# Reading an antibody interface, one substitution at a time

The target is a DUF6894 domain-containing protein from Rhizobiaceae. Its site combines strands and neighbouring loops, with hydrophobic side chains set among charged ones. The binder is an antibody Fv.

Target sequence: MPLTEMHRYFFHIRECNGLELDDEGIEFADDVAARFGAISAAKEMVVEAVTCDLKIDGRQLEVMSASGELVAVIPLRSVIKV

Starting design: VH: QVQLQESGPGLVKPSETLSLTCTVSGFSVSKASLHWVRQAPGKGLEWLGVIRESGSINYNTPFTSRLTISVDTSKNQFSLKLSSVTAADTAVYYCARAEHGAFEHWGQGTLVTVSS VL: EIVLTQSPDFQSVTPKEKVTITCRASQSVFTNLHWYQQKPDQSPKLLIKHASVLESGIPSRFSGSGSGTDFTLTINSLEAEDAATYYCQQVSKDIYTFGQGTKLEIK

Co-folded model of the target and the binder:
Amino acid sequence: MPLTEMHRYFFHIRECNGLELDDEGIEFADDVAARFGAISAAKEMVVEAVTCDLKIDGRQLEVMSASGELVAVIPLRSVIKV
Amino acid sequence: QVQLQESGPGLVKPSETLSLTCTVSGFSVSKASLHWVRQAPGKGLEWLGVIRESGSINYNTPFTSRLTISVDTSKNQFSLKLSSVTAADTAVYYCARAEHGAFEHWGQGTLVTVSS
Amino acid sequence: EIVLTQSPDFQSVTPKEKVTITCRASQSVFTNLHWYQQKPDQSPKLLIKHASVLESGIPSRFSGSGSGTDFTLTINSLEAEDAATYYCQQVSKDIYTFGQGTKLEIK
């Protein structure tokens, strides 16, 4: 019997002095999938930041479940391997 | 424009069921995370439970056996029933709407007194 | 269950002073902490969400900071209308909890 239930997660973006809320959200099967999706999104944001000469430091994704609970916090710098 | 308003009897006898309704406007009850919160006189805020957009319901642990939250989408209302009440259930009852875990909109509250 | 402990329980304050209220969580809530103001005979009103985000319509003299377990609500240059009770709140594992409240009164 297939699992048909997906859960909505919100990828909020925290800056030094603000939080940009994700009001639309993205569906994932579980917290683990949402975390991997957020790491992928953070990598895309780092690429954009480098291309557009934007800051990376002080920025992070805050992964929120539909219940309003934070399930992961991913600093943009953390997805960079140097 | 977003509004919530509680209604129901102000006086309930011990051992009976407390029943309240929250009427909402400016949004559909099926599109929001909707909560009941109460406050005993001179005391702090106590969260009772939630009904979510998905229809899922969760109750605060002490109330799981006595509390029922339900929704009537045709009337754009959601309701609270608390069975077997005692004087400890005397409080102002608020309905509230949460966004991302924060209570952004509150009703004005209604006092319910449990007394013989 | 996560317990939120506020400090102080009560404070008598003078207008134009800077006022600081703290909220300590028994476990990390990251930045997932919200602040409310409640005046006598009124509903609570959201002031600060997600630790530091000022709610629309709230005066800029209010600010919030902190992450993890220790959080602060600050009122710069207190006004008489700020006399109220203040609550912090979090949600974890689908359970919502409030701090016990901090009452501010004008001297």

Antibody residues carry H: for the heavy chain or L: for the light chain, target residues have no prefix, and numbering is sequential along each chain. Every structure and binding effect here is computed rather than measured in a lab.

The target's strands supply Phe10, His12, Arg14, Leu19, Glu62, Met64 and Val73, while its loops supply Leu21 to Asp23 and Ala66 to Leu70. Each mutant is made from the incumbent, the best design so far, and compared with it.

## 1. Asparagine in place of H:His100

In CDR-H3, H:His100 rests against Phe10, His12, Leu21 and Met64 and hydrogen-bonds to Asp23. Is asparagine a gain, a loss or a wash? A large predicted loss.

The mutant cannot be placed reliably on the target. Asparagine can form hydrogen bonds, but probably covers too little of the surface the ring occupies.

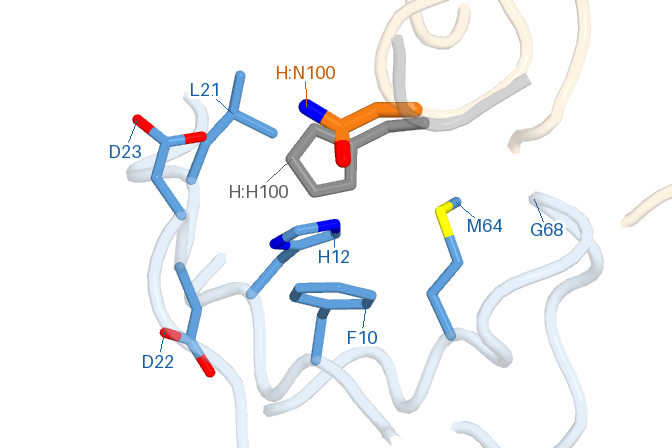
Asparagine (orange) in place of H:His100 (gray), overlaid on the incumbent's pose, with target residues including Phe10, His12 and Asp23 in blue. Throughout, dashed lines are the polar contacts of just the one model drawn; the description keeps to bonds found in a majority of the models.

## 2. Arginine in place of L:Tyr96

L:Tyr96, in CDR-L3, hydrogen-bonds to the backbone of Ser67. Does the arginine mutant gain or lose affinity? It is predicted to lose a great deal.

No dependable binding geometry emerges. A flexible, charged chain may be a poor substitute for a hydroxyl positioned by a rigid ring.

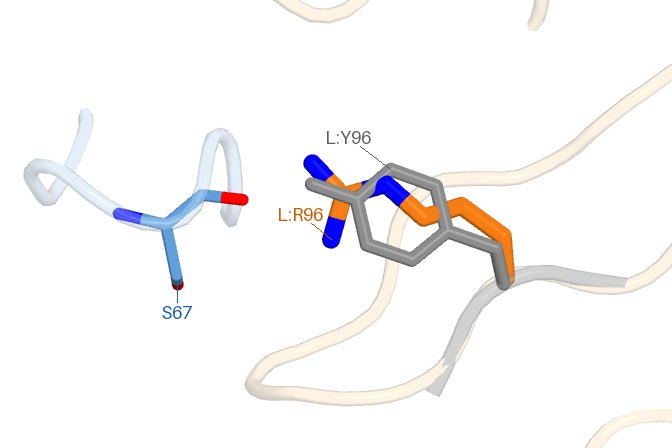
Arginine in place of L:Tyr96, overlaid on the incumbent's pose beside Ser67.

## 3. Leucine in place of L:Ser92

L:Ser92, also in CDR-L3, only grazes Glu69. Is binding preserved, improved or reduced with leucine? Sharply reduced, by prediction.

The modelled complex is uncertain, and so faint a contact does not explain the loss. The loop may lack room for a bulkier residue.

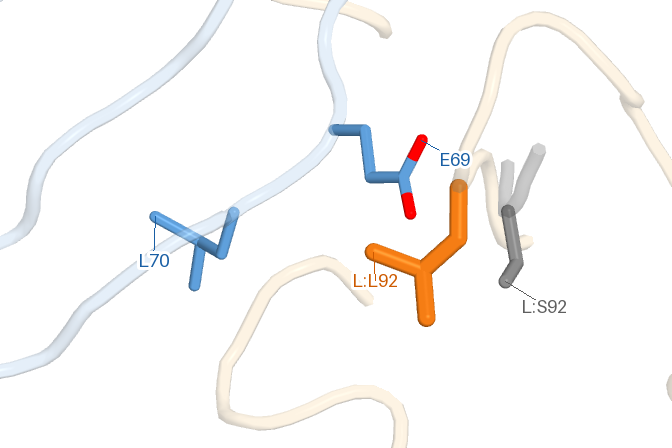
Leucine in place of L:Ser92, overlaid on the incumbent's pose near Glu69 and Leu70.

## 4. Threonine in place of L:Val91

L:Val91 of CDR-L3 lies against Gly68. Does threonine improve or worsen binding? It worsens predicted binding considerably.

The mutant's placement is unresolved. Threonine has nearly the shape of valine, so the likely cost is putting a hydroxyl where a methyl group fits.

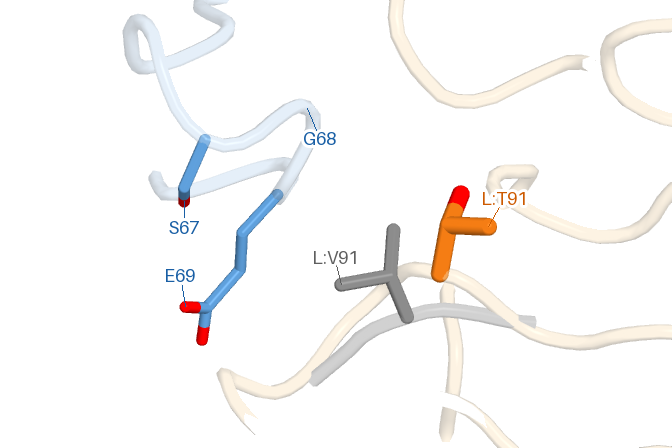
Threonine in place of L:Val91, overlaid on the incumbent's pose with Ser67, Gly68 and Glu69.

## 5. Serine in place of L:Asn32

In CDR-L1, L:Asn32 hydrogen-bonds to the Gly68 backbone and touches Leu70. What affinity change is expected with serine? A large increase, and this mutant becomes the incumbent.

Serine keeps both contacts, and L:Val91 now also meets Ser67. The shorter side chain may let the target loop settle closer without giving up the hydrogen bond.

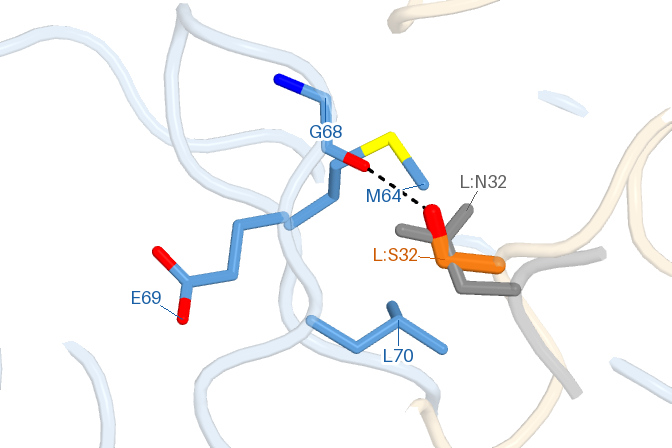
Serine in place of L:Asn32, with Met64, Gly68, Glu69 and Leu70.

## 6. Arginine in place of L:Val91

L:Val91 now sits against Ser67, Gly68 and Glu69. How does arginine affect recognition of the target? Predicted recognition suffers badly.

There is no trustworthy pose to inspect, but arginine probably crowds the loop. Together with threonine, it suggests that this position needs something both compact and nonpolar.

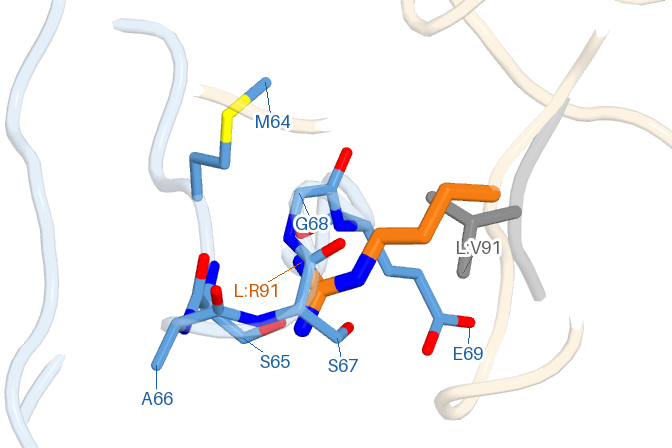
Arginine in place of L:Val91, overlaid on the incumbent's pose along Met64 to Glu69.

## 7. Histidine in place of L:Lys93

L:Lys93, in CDR-L3, hydrogen-bonds to Glu69 through its own backbone. Gain, loss or wash for histidine? A heavy computed loss.

The backbone bond survives, but H:Arg52 loses its contact with Ser67, and H:His100 its hydrogen bond to Asp23. This light-chain substitution may shift how the whole Fv sits.

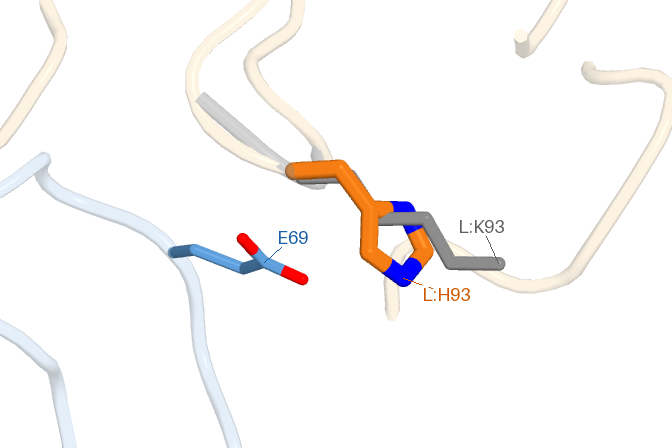
Histidine in place of L:Lys93, beside Glu69.

## 8. Arginine in place of L:Phe30

L:Phe30 of CDR-L1 covers Leu70 and Val73. Does arginine raise or lower affinity relative to the incumbent? Predicted affinity falls steeply.

The mutant's contacts are uncertain. Leucine and valine form a greasy patch, which probably suits an aromatic ring much better than a charged group.

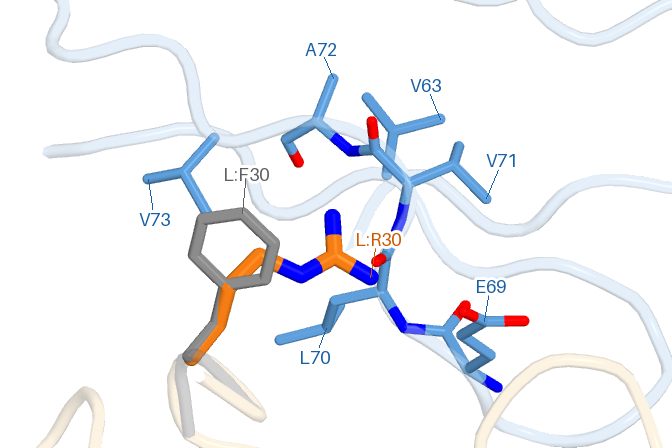
Arginine in place of L:Phe30, overlaid on the incumbent's pose near Leu70 and Val73.

## 9. Methionine in place of H:His100

H:His100 still pairs its packing around Phe10 and Met64 with a bond to Asp23. Does methionine preserve, improve or reduce binding? It greatly reduces modelled binding.

No convincing arrangement emerges. Methionine could suit the hydrophobic neighbours, but it lacks the flat ring and the hydrogen-bond donor, and either may matter.

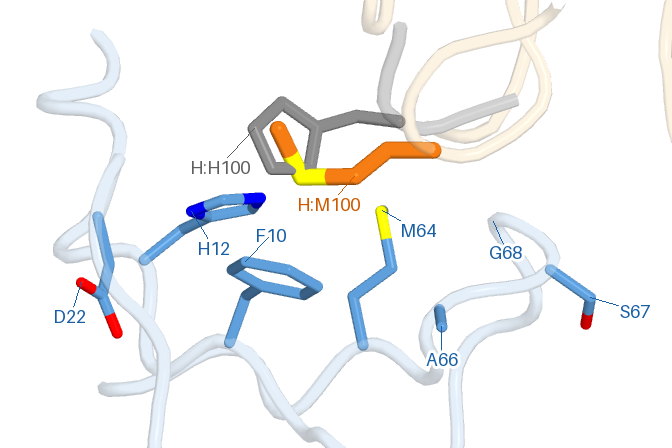
Methionine in place of H:His100, near Phe10, His12 and Met64.

## 10. Tyrosine in place of H:His100

Tyrosine offers a different polar ring where histidine meets Phe10, His12 and Asp23. Is binding better or worse? Much worse, in the prediction.

The pose is doubtful. Aromatic character alone seems insufficient, perhaps because tyrosine is larger and carries its donor farther out.

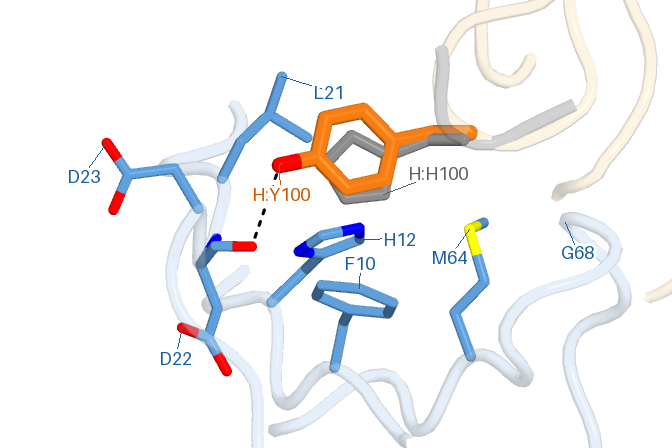
Tyrosine in place of H:His100, near Phe10, His12, Leu21 and Asp23.

## 11. Lysine in place of H:His100

Lysine brings a positive charge where histidine bonds to the acidic Asp23. What is the expected change in affinity? A large decrease.

The complex is too uncertain to establish a salt bridge. Any attraction to Asp23 apparently fails to repay the loss of the ring's packing.

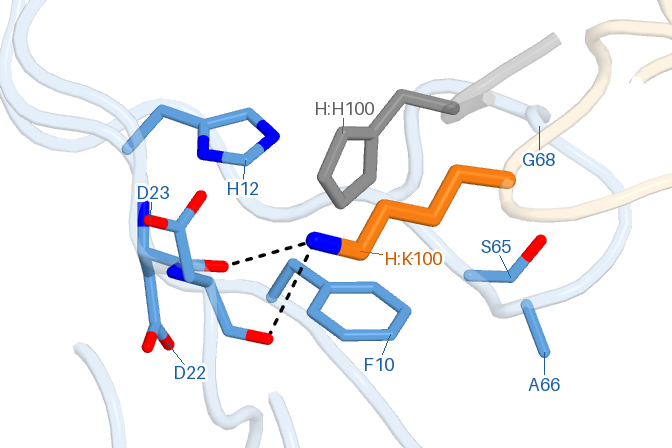
Lysine in place of H:His100, near Phe10, His12, Asp22 and Asp23.

## 12. Isoleucine in place of L:Asp94

L:Asp94, in CDR-L3, just brushes Ser67 and Glu69. What does isoleucine do to recognition? Computed recognition deteriorates severely.

The mutant has no well-defined placement, and those marginal contacts leave the result unexplained. Aspartate might help maintain the shape of its own loop.

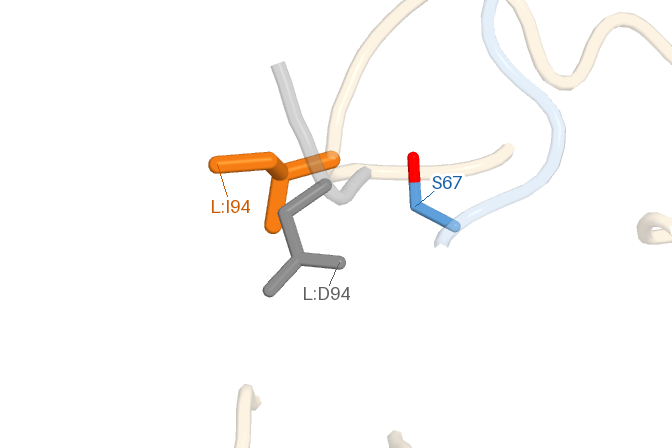
Isoleucine in place of L:Asp94, overlaid on the incumbent's pose beside Ser67.

## 13. Tyrosine in place of H:Arg52

H:Arg52, in CDR-H2, leans on Ser67. Is tyrosine a gain, a loss or a wash? A predicted gain, and it joins L:Ser32 in the incumbent.

Tyrosine touches the same residue, so the contacts offer no clear explanation. Its ring may give the target loop a firmer surface than flexible arginine does.

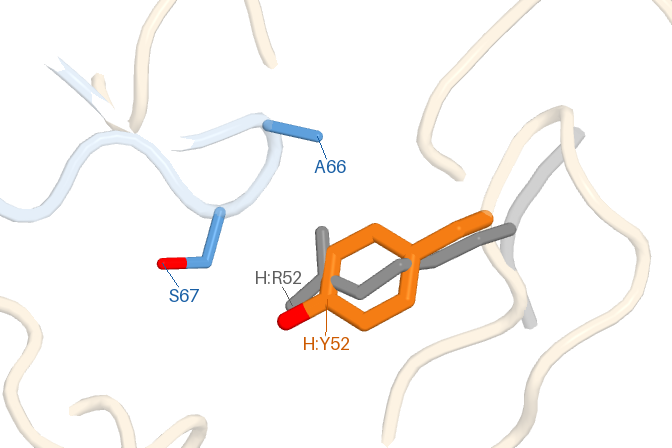
Tyrosine in place of H:Arg52, with Ala66 and Ser67.

## 14. Aspartate in place of L:Ser52

L:Ser52 of CDR-L2 hydrogen-bonds to Arg14. Does the aspartate mutant gain or lose affinity? It gains predicted affinity, and this substitution is carried forward too.

The hydrogen bond becomes a salt bridge. Giving the positively charged Arg14 a negative partner is the likely benefit.

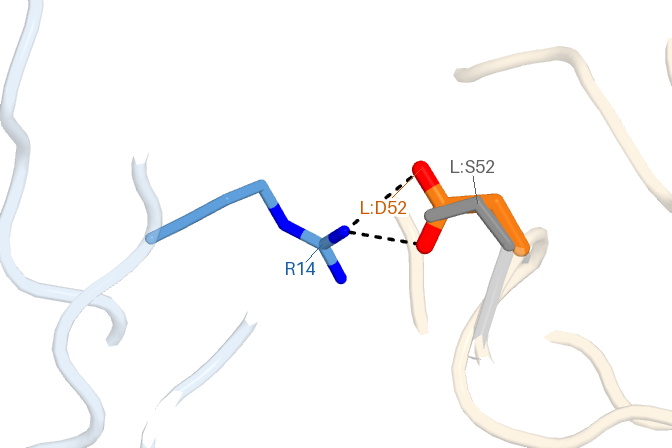
Aspartate in place of L:Ser52, beside Arg14.

## 15. Glutamine in place of H:His100

Glutamine puts an amide where histidine bonds to Asp23 and nestles by Phe10 and Met64. Is binding preserved, improved or reduced? The prediction is a steep reduction.

No reliable pose results. As with asparagine, an amide can mimic some of histidine's hydrogen bonding, but probably not its fit.

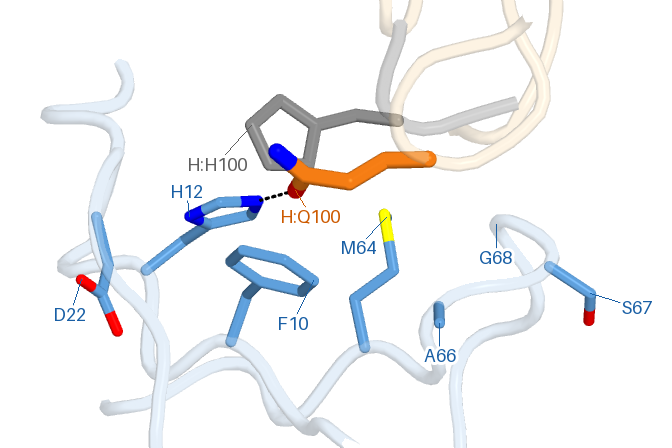
Glutamine in place of H:His100, near Phe10, His12 and Met64.

## 16. Histidine in place of L:Asp94

In the incumbent, L:Asp94 makes only glancing contact with Ser67. Does histidine improve or worsen binding? It is predicted to worsen it greatly.

The backbone of L:His94 hydrogen-bonds to Glu69 and L:His50 reaches Met64, but L:Ser92 loses its bond to Glu69. New contacts need not mean a better interface. As with isoleucine, removing aspartate may disturb CDR-L3.

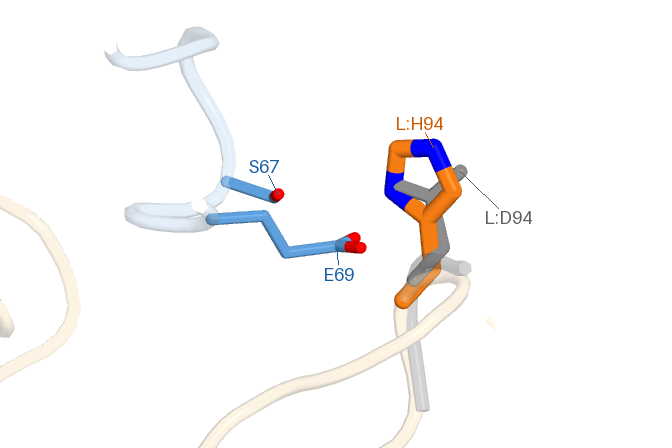
Histidine in place of L:Asp94, with Ser67 and Glu69.

## What this target wants

The best design carries serine in place of L:Asn32, tyrosine in place of H:Arg52 and aspartate in place of L:Ser52. Its predicted binding is far better than the starting design's, and its interface is modelled with confidence.

Final design: VH: QVQLQESGPGLVKPSETLSLTCTVSGFSVSKASLHWVRQAPGKGLEWLGVIYESGSINYNTPFTSRLTISVDTSKNQFSLKLSSVTAADTAVYYCARAEHGAFEHWGQGTLVTVSS VL: EIVLTQSPDFQSVTPKEKVTITCRASQSVFTSLHWYQQKPDQSPKLLIKHADVLESGIPSRFSGSGSGTDFTLTINSLEAEDAATYYCQQVSKDIYTFGQGTKLEIK

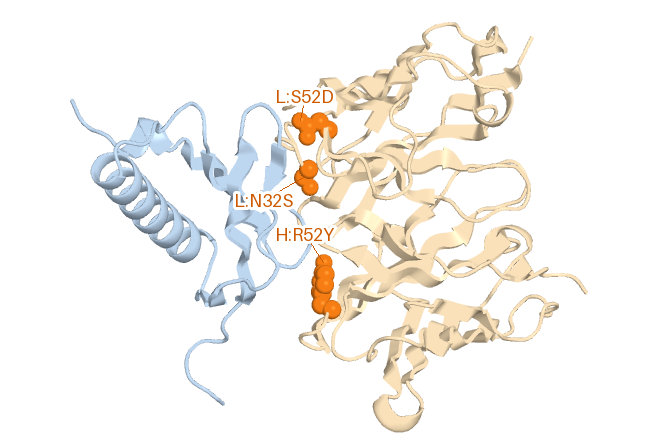
The whole final complex, with the target pale blue, the binder pale orange and the side chains that differ from the start as orange spheres.

The predictions favor histidine at H:100, where a compact ring fits against Phe10, His12, Leu21 and Met64 while bonding to Asp23. They also favor the hydrophobic L:Phe30 over Leu70 and Val73, and an acidic L:Asp52 facing Arg14. L:Thr31, L:His50 and L:Val53 add contacts around Arg14, Leu19 and Glu62, though no mutant tests them.

Along the target's Ser67 to Leu70 loop, the preference is for a close fit: small polar serines at L:32 and L:92, nonpolar valine at L:91, and tyrosines at H:52 and L:96. The computed results argue against replacing H:His100, putting charge or polarity into the nonpolar contacts, or adding bulk at L:91 and L:92. They also favor keeping L:Lys93 and L:Asp94, whose side chains seem to matter despite making little direct contact with the target.